# Substitutions in a nanobody against a carrier domain-containing protein

Target, a carrier domain-containing protein from Pseudomonadota: MEPKQLVDALIAIIGQIQTDSELECPPLTGATKPVGAVPEFDSKVWPVATTILATEINVPIPDDVNIFIDETTKAPRSIEEIAVFVCELQKKQGEKQAAA

Starting nanobody, numbered sequentially along the chain: QLQLVETGGGLVKPGGSLRLSCVVSGFNSPPYPMAWVRQAPGKELEWVSSISMFGFQTTYEDSVKGRFTISTDNAKNTLYLQMSSLKPEDTAVYYCARPNGLLSPEYYWGQGTQVTVSS

Predicted structure:
Amino acid sequence: MEPKQLVDALIAIIGQIQTDSELECPPLTGATKPVGAVPEFDSKVWPVATTILATEINVPIPDDVNIFIDETTKAPRSIEEIAVFVCELQKKQGEKQAAA
Amino acid sequence: QLQLVETGGGLVKPGGSLRLSCVVSGFNSPPYPMAWVRQAPGKELEWVSSISMFGFQTTYEDSVKGRFTISTDNAKNTLYLQMSSLKPEDTAVYYCARPNGLLSPEYYWGQGTQVTVSS
Repeated sequence: MEPKQLVDALIAIIGQIQTDSELECPPLTGATKPVGAVPEFDSKVWPVATTILATEINVPIPDDVNIFIDETTKAPRSIEEIAVFVCELQKKQGEKQAAA
Repeated sequence: QLQLVETGGGLVKPGGSLRLSCVVSGFNSPPYPMAWVRQAPGKELEWVSSISMFGFQTTYEDSVKGRFTISTDNAKNTLYLQMSSLKPEDTAVYYCARPNGLLSPEYYWGQGTQVTVSS
């Protein structure tokens, strides 16, 4: 799946979670950092959003992988950075399956 | 207010085909992950098929694989179940199901549509 499609999917997922929770949702773009910019978008919500995305793209995202925060820098990722990160994760998982 | 209305059921001979439809109406329209479930007389609810939020992934209960196809038309807010090679054991009330919200454990169900495959 292309990063652009992942950006669109993430925007739709996050927006729908906020609507379903009756929470405000700022305009979402590829530049938006969900952690920090989206009200109450915390660690209780991240697994749901991650699972929905993983299901849609048929790419397992391990429980110890955080797509919303860069664990090395502790910095929140923008939606575009999340999309790129997930695309790279998808490539790595395809390479592991071929090498196994 | 969210409503799900199933149609397309009926009486059909073994080996026949039916297409079920589920029209979703209300304020919070698709996309959502959705499913078909069924209940035969005197039996518990049985999951039949699911489709992911954007439709890229579909899954099926083993007994219906190759015979049933789930799909959506988001422009029409409609979920479909194309059924072929129908068997008497497919006789049931068929319901479409959608979560109340992406974080909610609760599901909305329609009224159901009766499918009867004649003995």

All structures and outcomes are computed, and none is measured experimentally.

Round 1. Y32→L + Q57→N + N100→R in the binder: predicted binding deteriorates versus the starting design, which remains the running best. The variant has no reliable pose. Leucine cannot make the side-chain hydrogen bonds of CDR1 residue Y32 to target Q16 and D20, but the shorter amide in CDR2 and the new charge in CDR3 may also contribute.

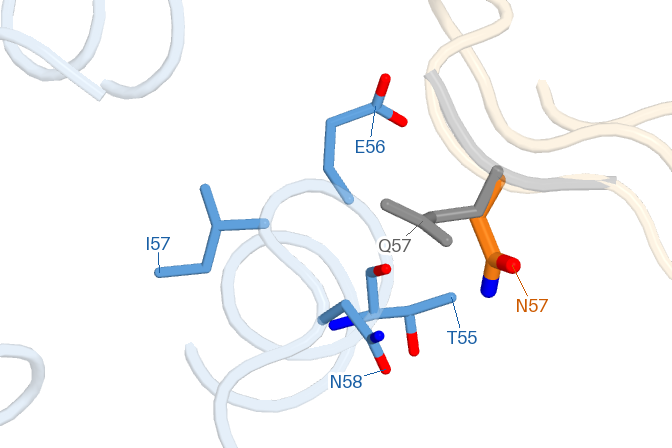
Q57→N overlaid on the earlier pose near target E56 and N58, with the old side chain gray, the new one orange and target residues blue. Each close-up shows one of several predicted models, with close polar atoms joined by dashes; the text goes by what most predictions agree on, which may be fewer bonds.

Round 2. The F56→L + Q57→T variant improves predicted binding and becomes the running best. In CDR2, L56 keeps the contacts with target M1 and E56. Binder Q57 rests against target E56 and N58, whereas T57 hydrogen-bonds to the backbone of target T55 and E56, and binder S52 gains packing against T55. The short hydroxyl side chain plausibly suits this exposed backbone, although neither substitution is tested alone.

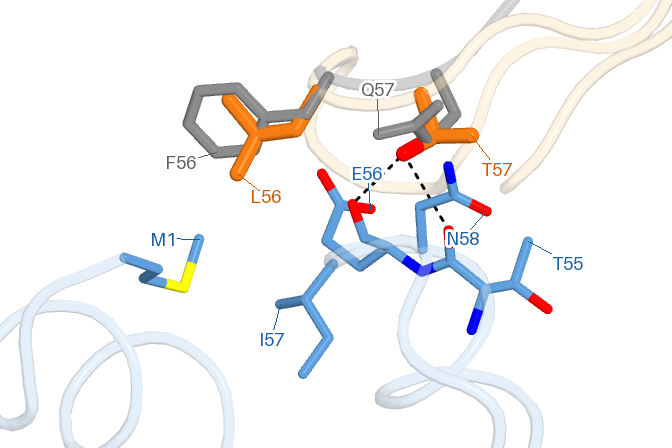
F56→L + Q57→T with target M1 and T55 to N58.

Round 3. When M53→Y + T57→Y is applied, modelled contact with the target weakens greatly, and no dependable pose emerges. Binder M53 lies against target I13, Q16 and I52, where a rigid ring may fit less well than flexible methionine. Tyrosine at binder position 57 is probably too long to reproduce threonine's hydrogen bonds.

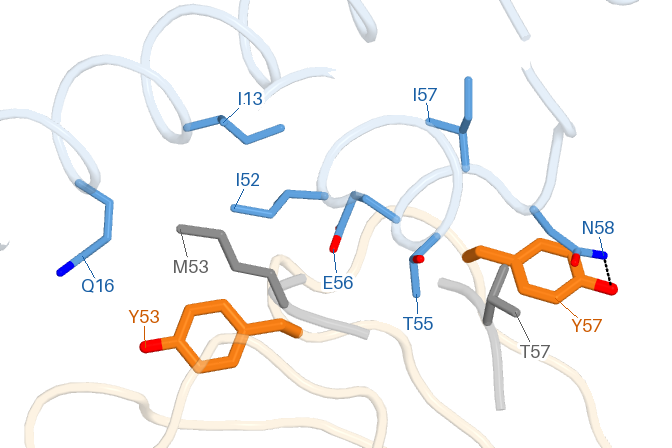
M53→Y + T57→Y with target I13, Q16, I52, T55 and E56.

Round 4. When S52→H + L56→N + L102→W is introduced into the running best, predicted binding declines sharply. The variant's placement is uncertain. Larger rings may crowd both the hydrogen bond from binder S52 to target E56 and the site of CDR3 residue L102 among target Q16, I17 and I52.

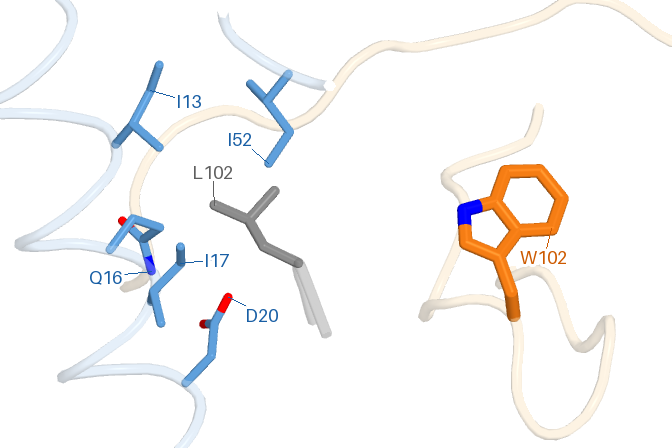
L102→W overlaid on the earlier pose near target Q16, I17, D20 and I52.

Round 5. Computed against the running best, Y32→Q + F54→L + L56→F is negative for binding. Binder Q32 only grazes target Q16 and D20, losing tyrosine's hydrogen bonds. Binder L54 lacks the contact with target I13, while F56 keeps the same partners as leucine. Packing against target T55, I52 and I17 also diminishes elsewhere, suggesting a general loosening.

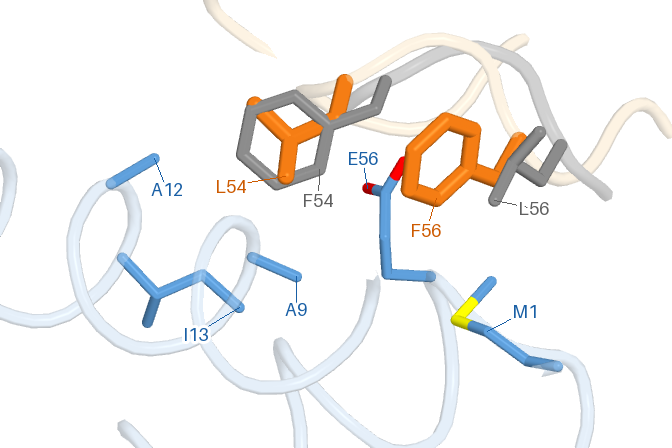
F54→L + L56→F with target M1, A9, A12, I13 and E56.

Round 6. Y32→H + L103→H: predicted binding deteriorates severely versus the running best, leaving no trustworthy pose. CDR3 residue L103 occupies a hydrophobic patch formed by target I17, V45 and V48, which probably disfavors polar histidine. The loss of binder Y32 may add to the cost.

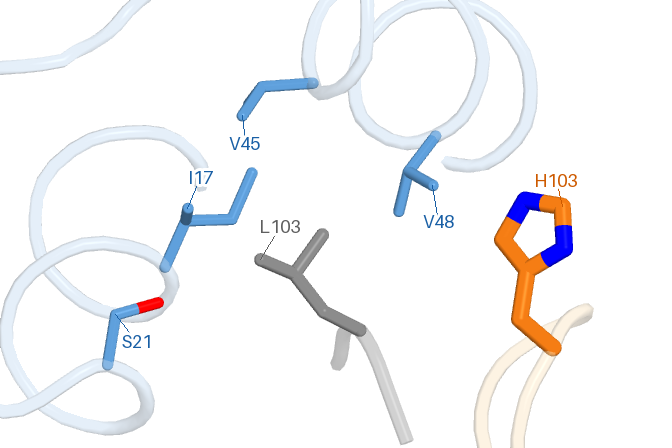
L103→H overlaid on the earlier pose near target I17, V45 and V48.

Round 7. The Y32→A + S52→T variant greatly reduces predicted binding relative to the running best and cannot be placed reliably. Alanine removes the ring and hydroxyl that meet target Q16 and D20. Threonine retains a hydroxyl, but its extra methyl group may lack room beside target T55 and E56.

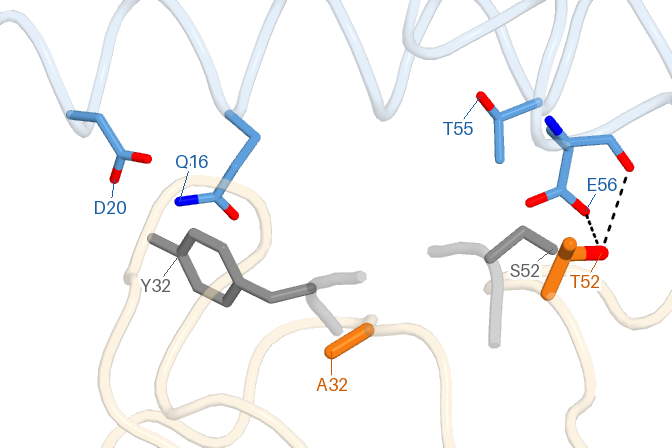
Y32→A + S52→T with target Q16, D20, T55 and E56.

Round 8. When S52→G + T57→E + L103→I is applied, contact with the target is expected to weaken markedly. The pose is unresolved. Two hydrogen-bonding hydroxyls disappear from CDR2, and a negative charge arrives near target E56, which could repel it. Branched isoleucine may also fit the hydrophobic patch differently.

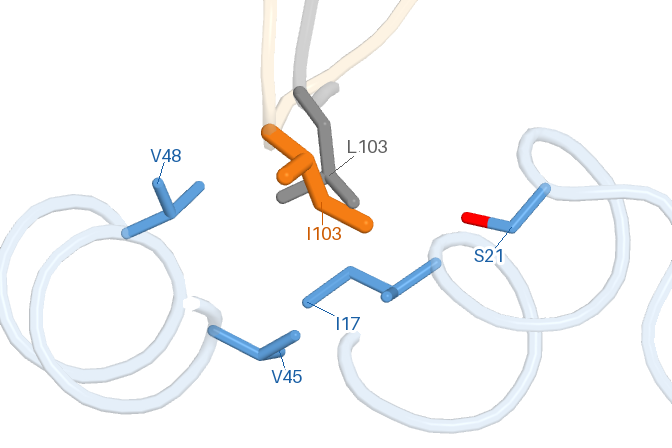
L103→I overlaid on the earlier pose near target I17, V45 and V48.

Round 9. When F54→L + L102→F + L103→F is introduced, predicted binding improves, and all three substitutions enter the running best. Binder F102 adds packing against target D20, and F103 presents a larger hydrophobic surface to target I17, V45 and V48. The gain comes despite lost contacts between binder position 54 and target I13, binder Y32 and target Q16, and binder M53 and target I52.

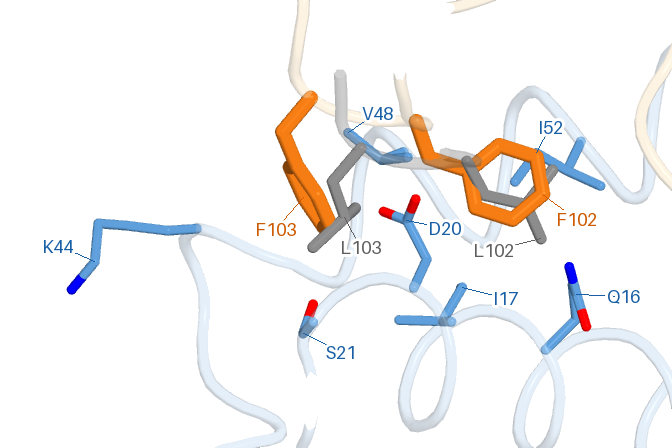
L102→F + L103→F with target Q16, I17, D20, V48 and I52.

Round 10. Computed against the running best, F103→L is strongly negative for binding. The leucine contacts target V48 and T51, leaving I17 and V45, and binder F102 loses its backbone hydrogen bond to target D20. This single reversion supports a role for the ring in seating CDR3, at least in this background.

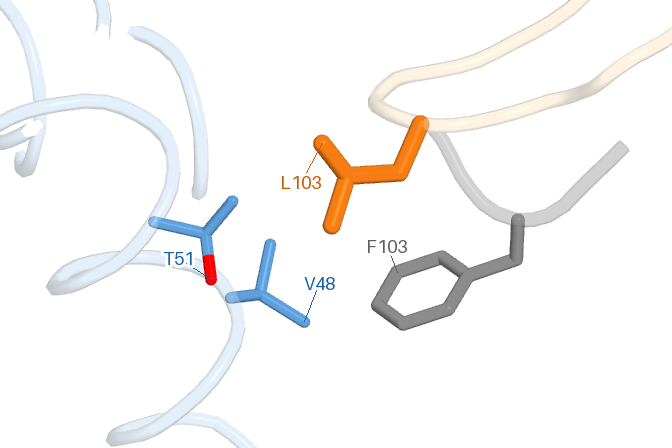
F103→L near target V48 and T51, with the old binder overlaid on the new pose.

Round 11. M53→L + L56→Q + G101→A: predicted binding deteriorates sharply versus the running best. No credible pose is available to separate the effects. Candidates include a branched side chain against target I13 and Q16, a more polar one beside target E56, and reduced backbone freedom in CDR3.

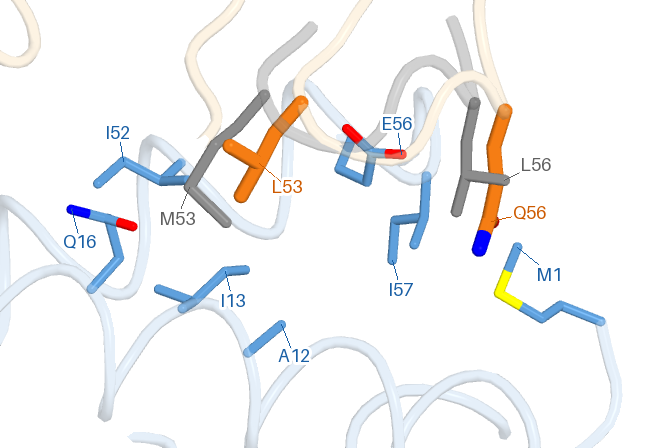
M53→L + L56→Q with target M1, I13, Q16, I52 and E56.

Round 12. The M53→I + T57→V variant strongly reduces predicted binding and yields no reliable complex. Valine resembles threonine in shape but lacks the hydroxyl for bonding to the backbone of target T55 and E56. Isoleucine may also fail to match methionine's reach toward target I13 and Q16.

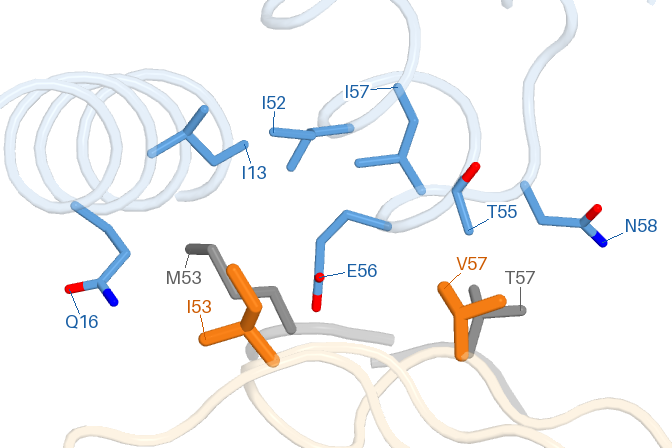
M53→I + T57→V overlaid on the earlier pose near target I13, Q16, T55 and E56.

Round 13. When G55→S is applied, modelled contact with the target weakens greatly, and the pose becomes uncertain. Binder G55 hydrogen-bonds to target E56 through its backbone. Serine could in principle do the same, so this CDR2 turn probably needs glycine's conformational freedom or has no room for a side chain.

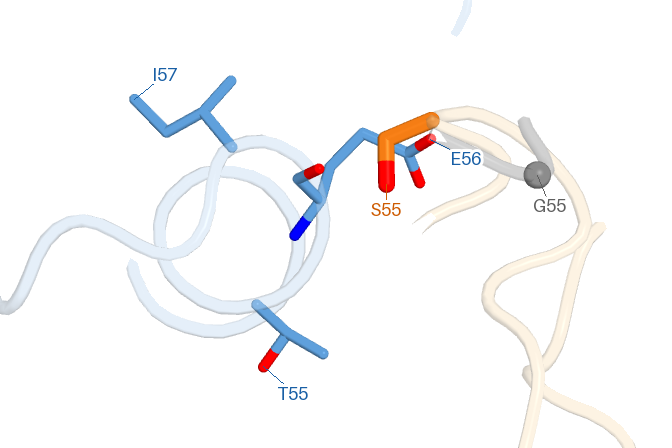
G55→S overlaid on the earlier pose near target T55, E56 and I57.

Round 14. When L54→F is introduced into the running best, predicted binding declines steeply, with no dependable placement. Binder L54 sits against target A9, A12 and E56. Phenylalanine occupies that site in earlier designs, so the preference appears to depend on the surrounding sequence; the contacts do not explain it.

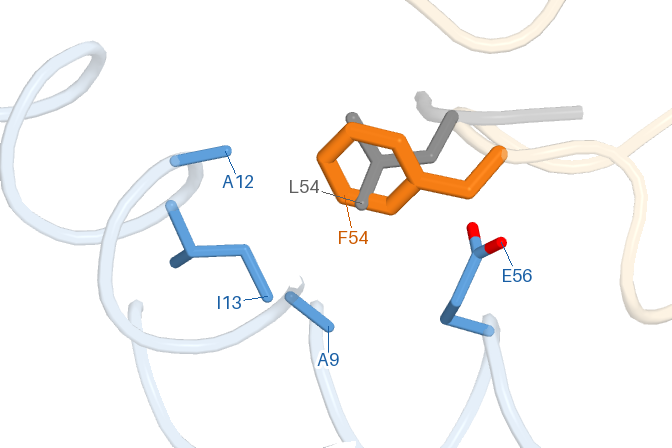
L54→F with target A9, A12, I13 and E56.

Round 15. Computed against the running best, F102→L is positive for binding and is carried forward. Binder L102 keeps the packing against target Q16, I17, D20 and I52 and the backbone hydrogen bond to D20. Binder P31 now packs against target Q16, and binder M53 regains target I52, suggesting that the smaller side chain lets neighboring loops settle closer.

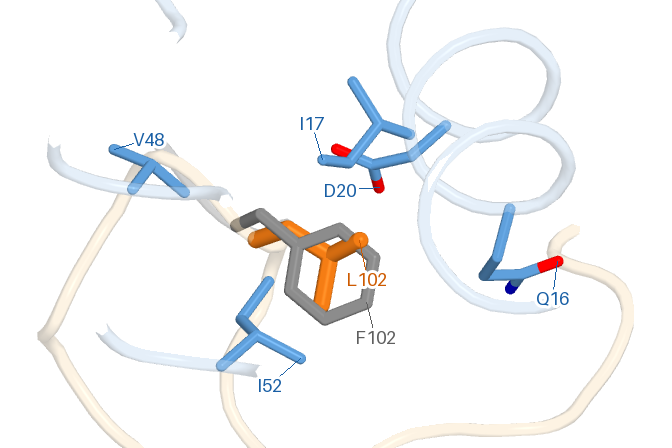
F102→L with target Q16, I17, D20, V48 and I52.

Round 16. S52→I + F103→N: predicted binding deteriorates severely versus the running best, and the binder's position is poorly defined. Both substitutions plausibly mismatch their surroundings. Isoleucine removes a hydroxyl bonded to target E56, while asparagine offers a small polar group to target I17, V45 and V48.

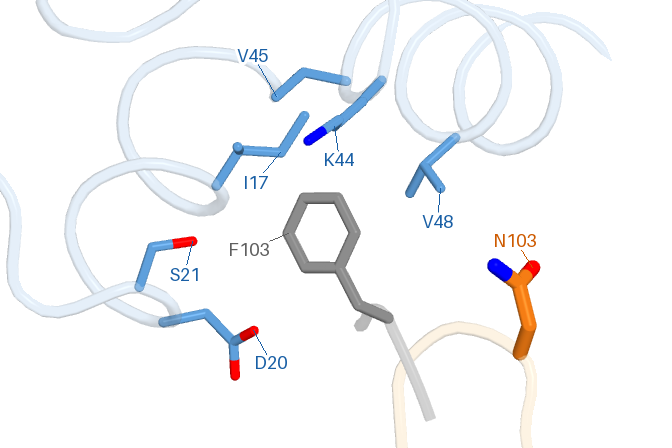
F103→N overlaid on the earlier pose near target I17, V45 and V48.

Round 17. The L102→N variant greatly reduces predicted binding and has no convincing pose. Asparagine is close to leucine in size, so the likely cost is its polarity against target I17 and I52. That reading agrees with the tolerance of hydrophobic phenylalanine here.

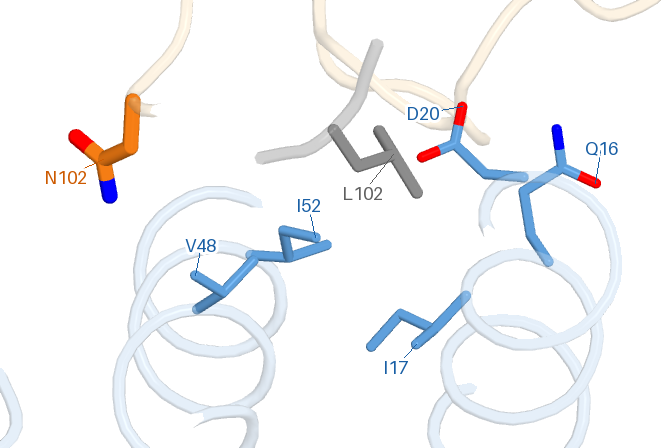
L102→N overlaid on the earlier pose near target Q16, I17, D20 and I52.

Round 18. When S29→R + Y32→H + G55→P is applied, contact with the target is expected to weaken drastically. The complex cannot be modelled reliably. Proline stiffens CDR2 and has no backbone NH to offer target E56. The CDR1 substitutions may also disturb the hydrogen bonds from the S29 backbone to target Q16 and from Y32 to target D20.

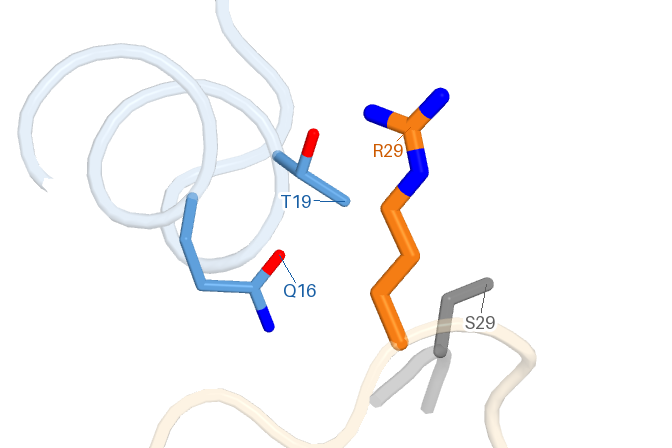
S29→R overlaid on the earlier pose near target Q16 and T19.

Round 19. When Y32→L + G101→R is introduced into the running best, predicted binding declines sharply. Binder R101 forms a salt bridge with target E22, and binder F103 reaches target I52. However, binder L32 loses the hold on target D20, and binder S29 and P31 lose their contacts with target Q16. The new contacts apparently do not offset this release of CDR1.

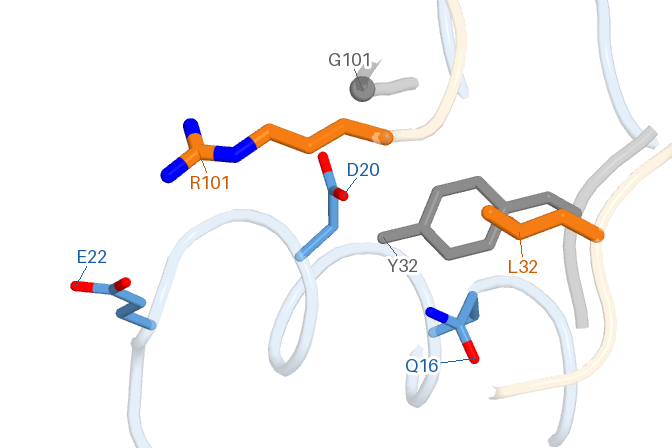
Y32→L + G101→R with target Q16, D20 and E22.

The best design overall is that of round 15, which differs from the start by F54→L + F56→L + Q57→T + L103→F. Its predicted binding is far better than that of the start, and its interface is modelled with confidence.

Final nanobody: QLQLVETGGGLVKPGGSLRLSCVVSGFNSPPYPMAWVRQAPGKELEWVSSISMLGLTTTYEDSVKGRFTISTDNAKNTLYLQMSSLKPEDTAVYYCARPNGLFSPEYYWGQGTQVTVSS

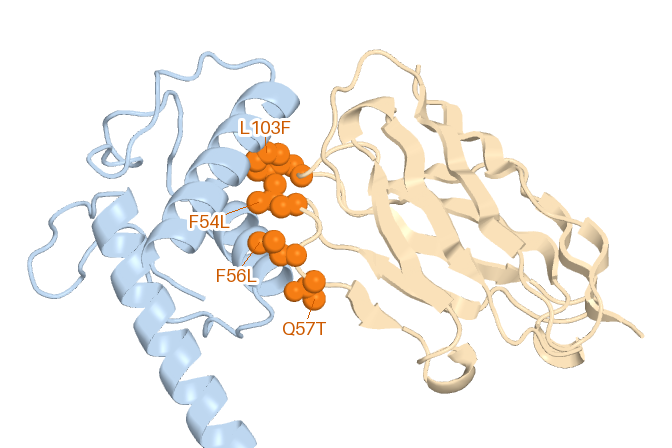
The final complex, with the target pale blue, the binder pale orange and side chains that differ from the start as orange spheres.

The predictions favor a binder that covers the target's hydrophobic helical surface and hydrogen-bonds to target D20 and E56. In CDR3, they favor phenylalanine at 103 against target I17, V45 and V48, and leucine at 102 against target I17 and I52. Single substitutions support both choices and show that extra bulk helps at only one of the two positions.

In CDR2, the backbone of binder residues 53 to 56 engages target E56. Single substitutions support glycine at binder position 55 and, in the background tested, leucine at 54. The best design also has small hydroxyl side chains at 52 and 57, flexible methionine at 53 and leucine at 56, together with CDR1 Y32 bonded to target D20, although the evidence for these comes from combined substitutions.

The predictions disfavor a polar side chain at binder position 102 and the replacement of G55. With less certainty about individual causes, they also disfavor polarity at 103, added bulk at 52, 53 or 57, and the loss of Y32, even when a salt bridge is gained elsewhere.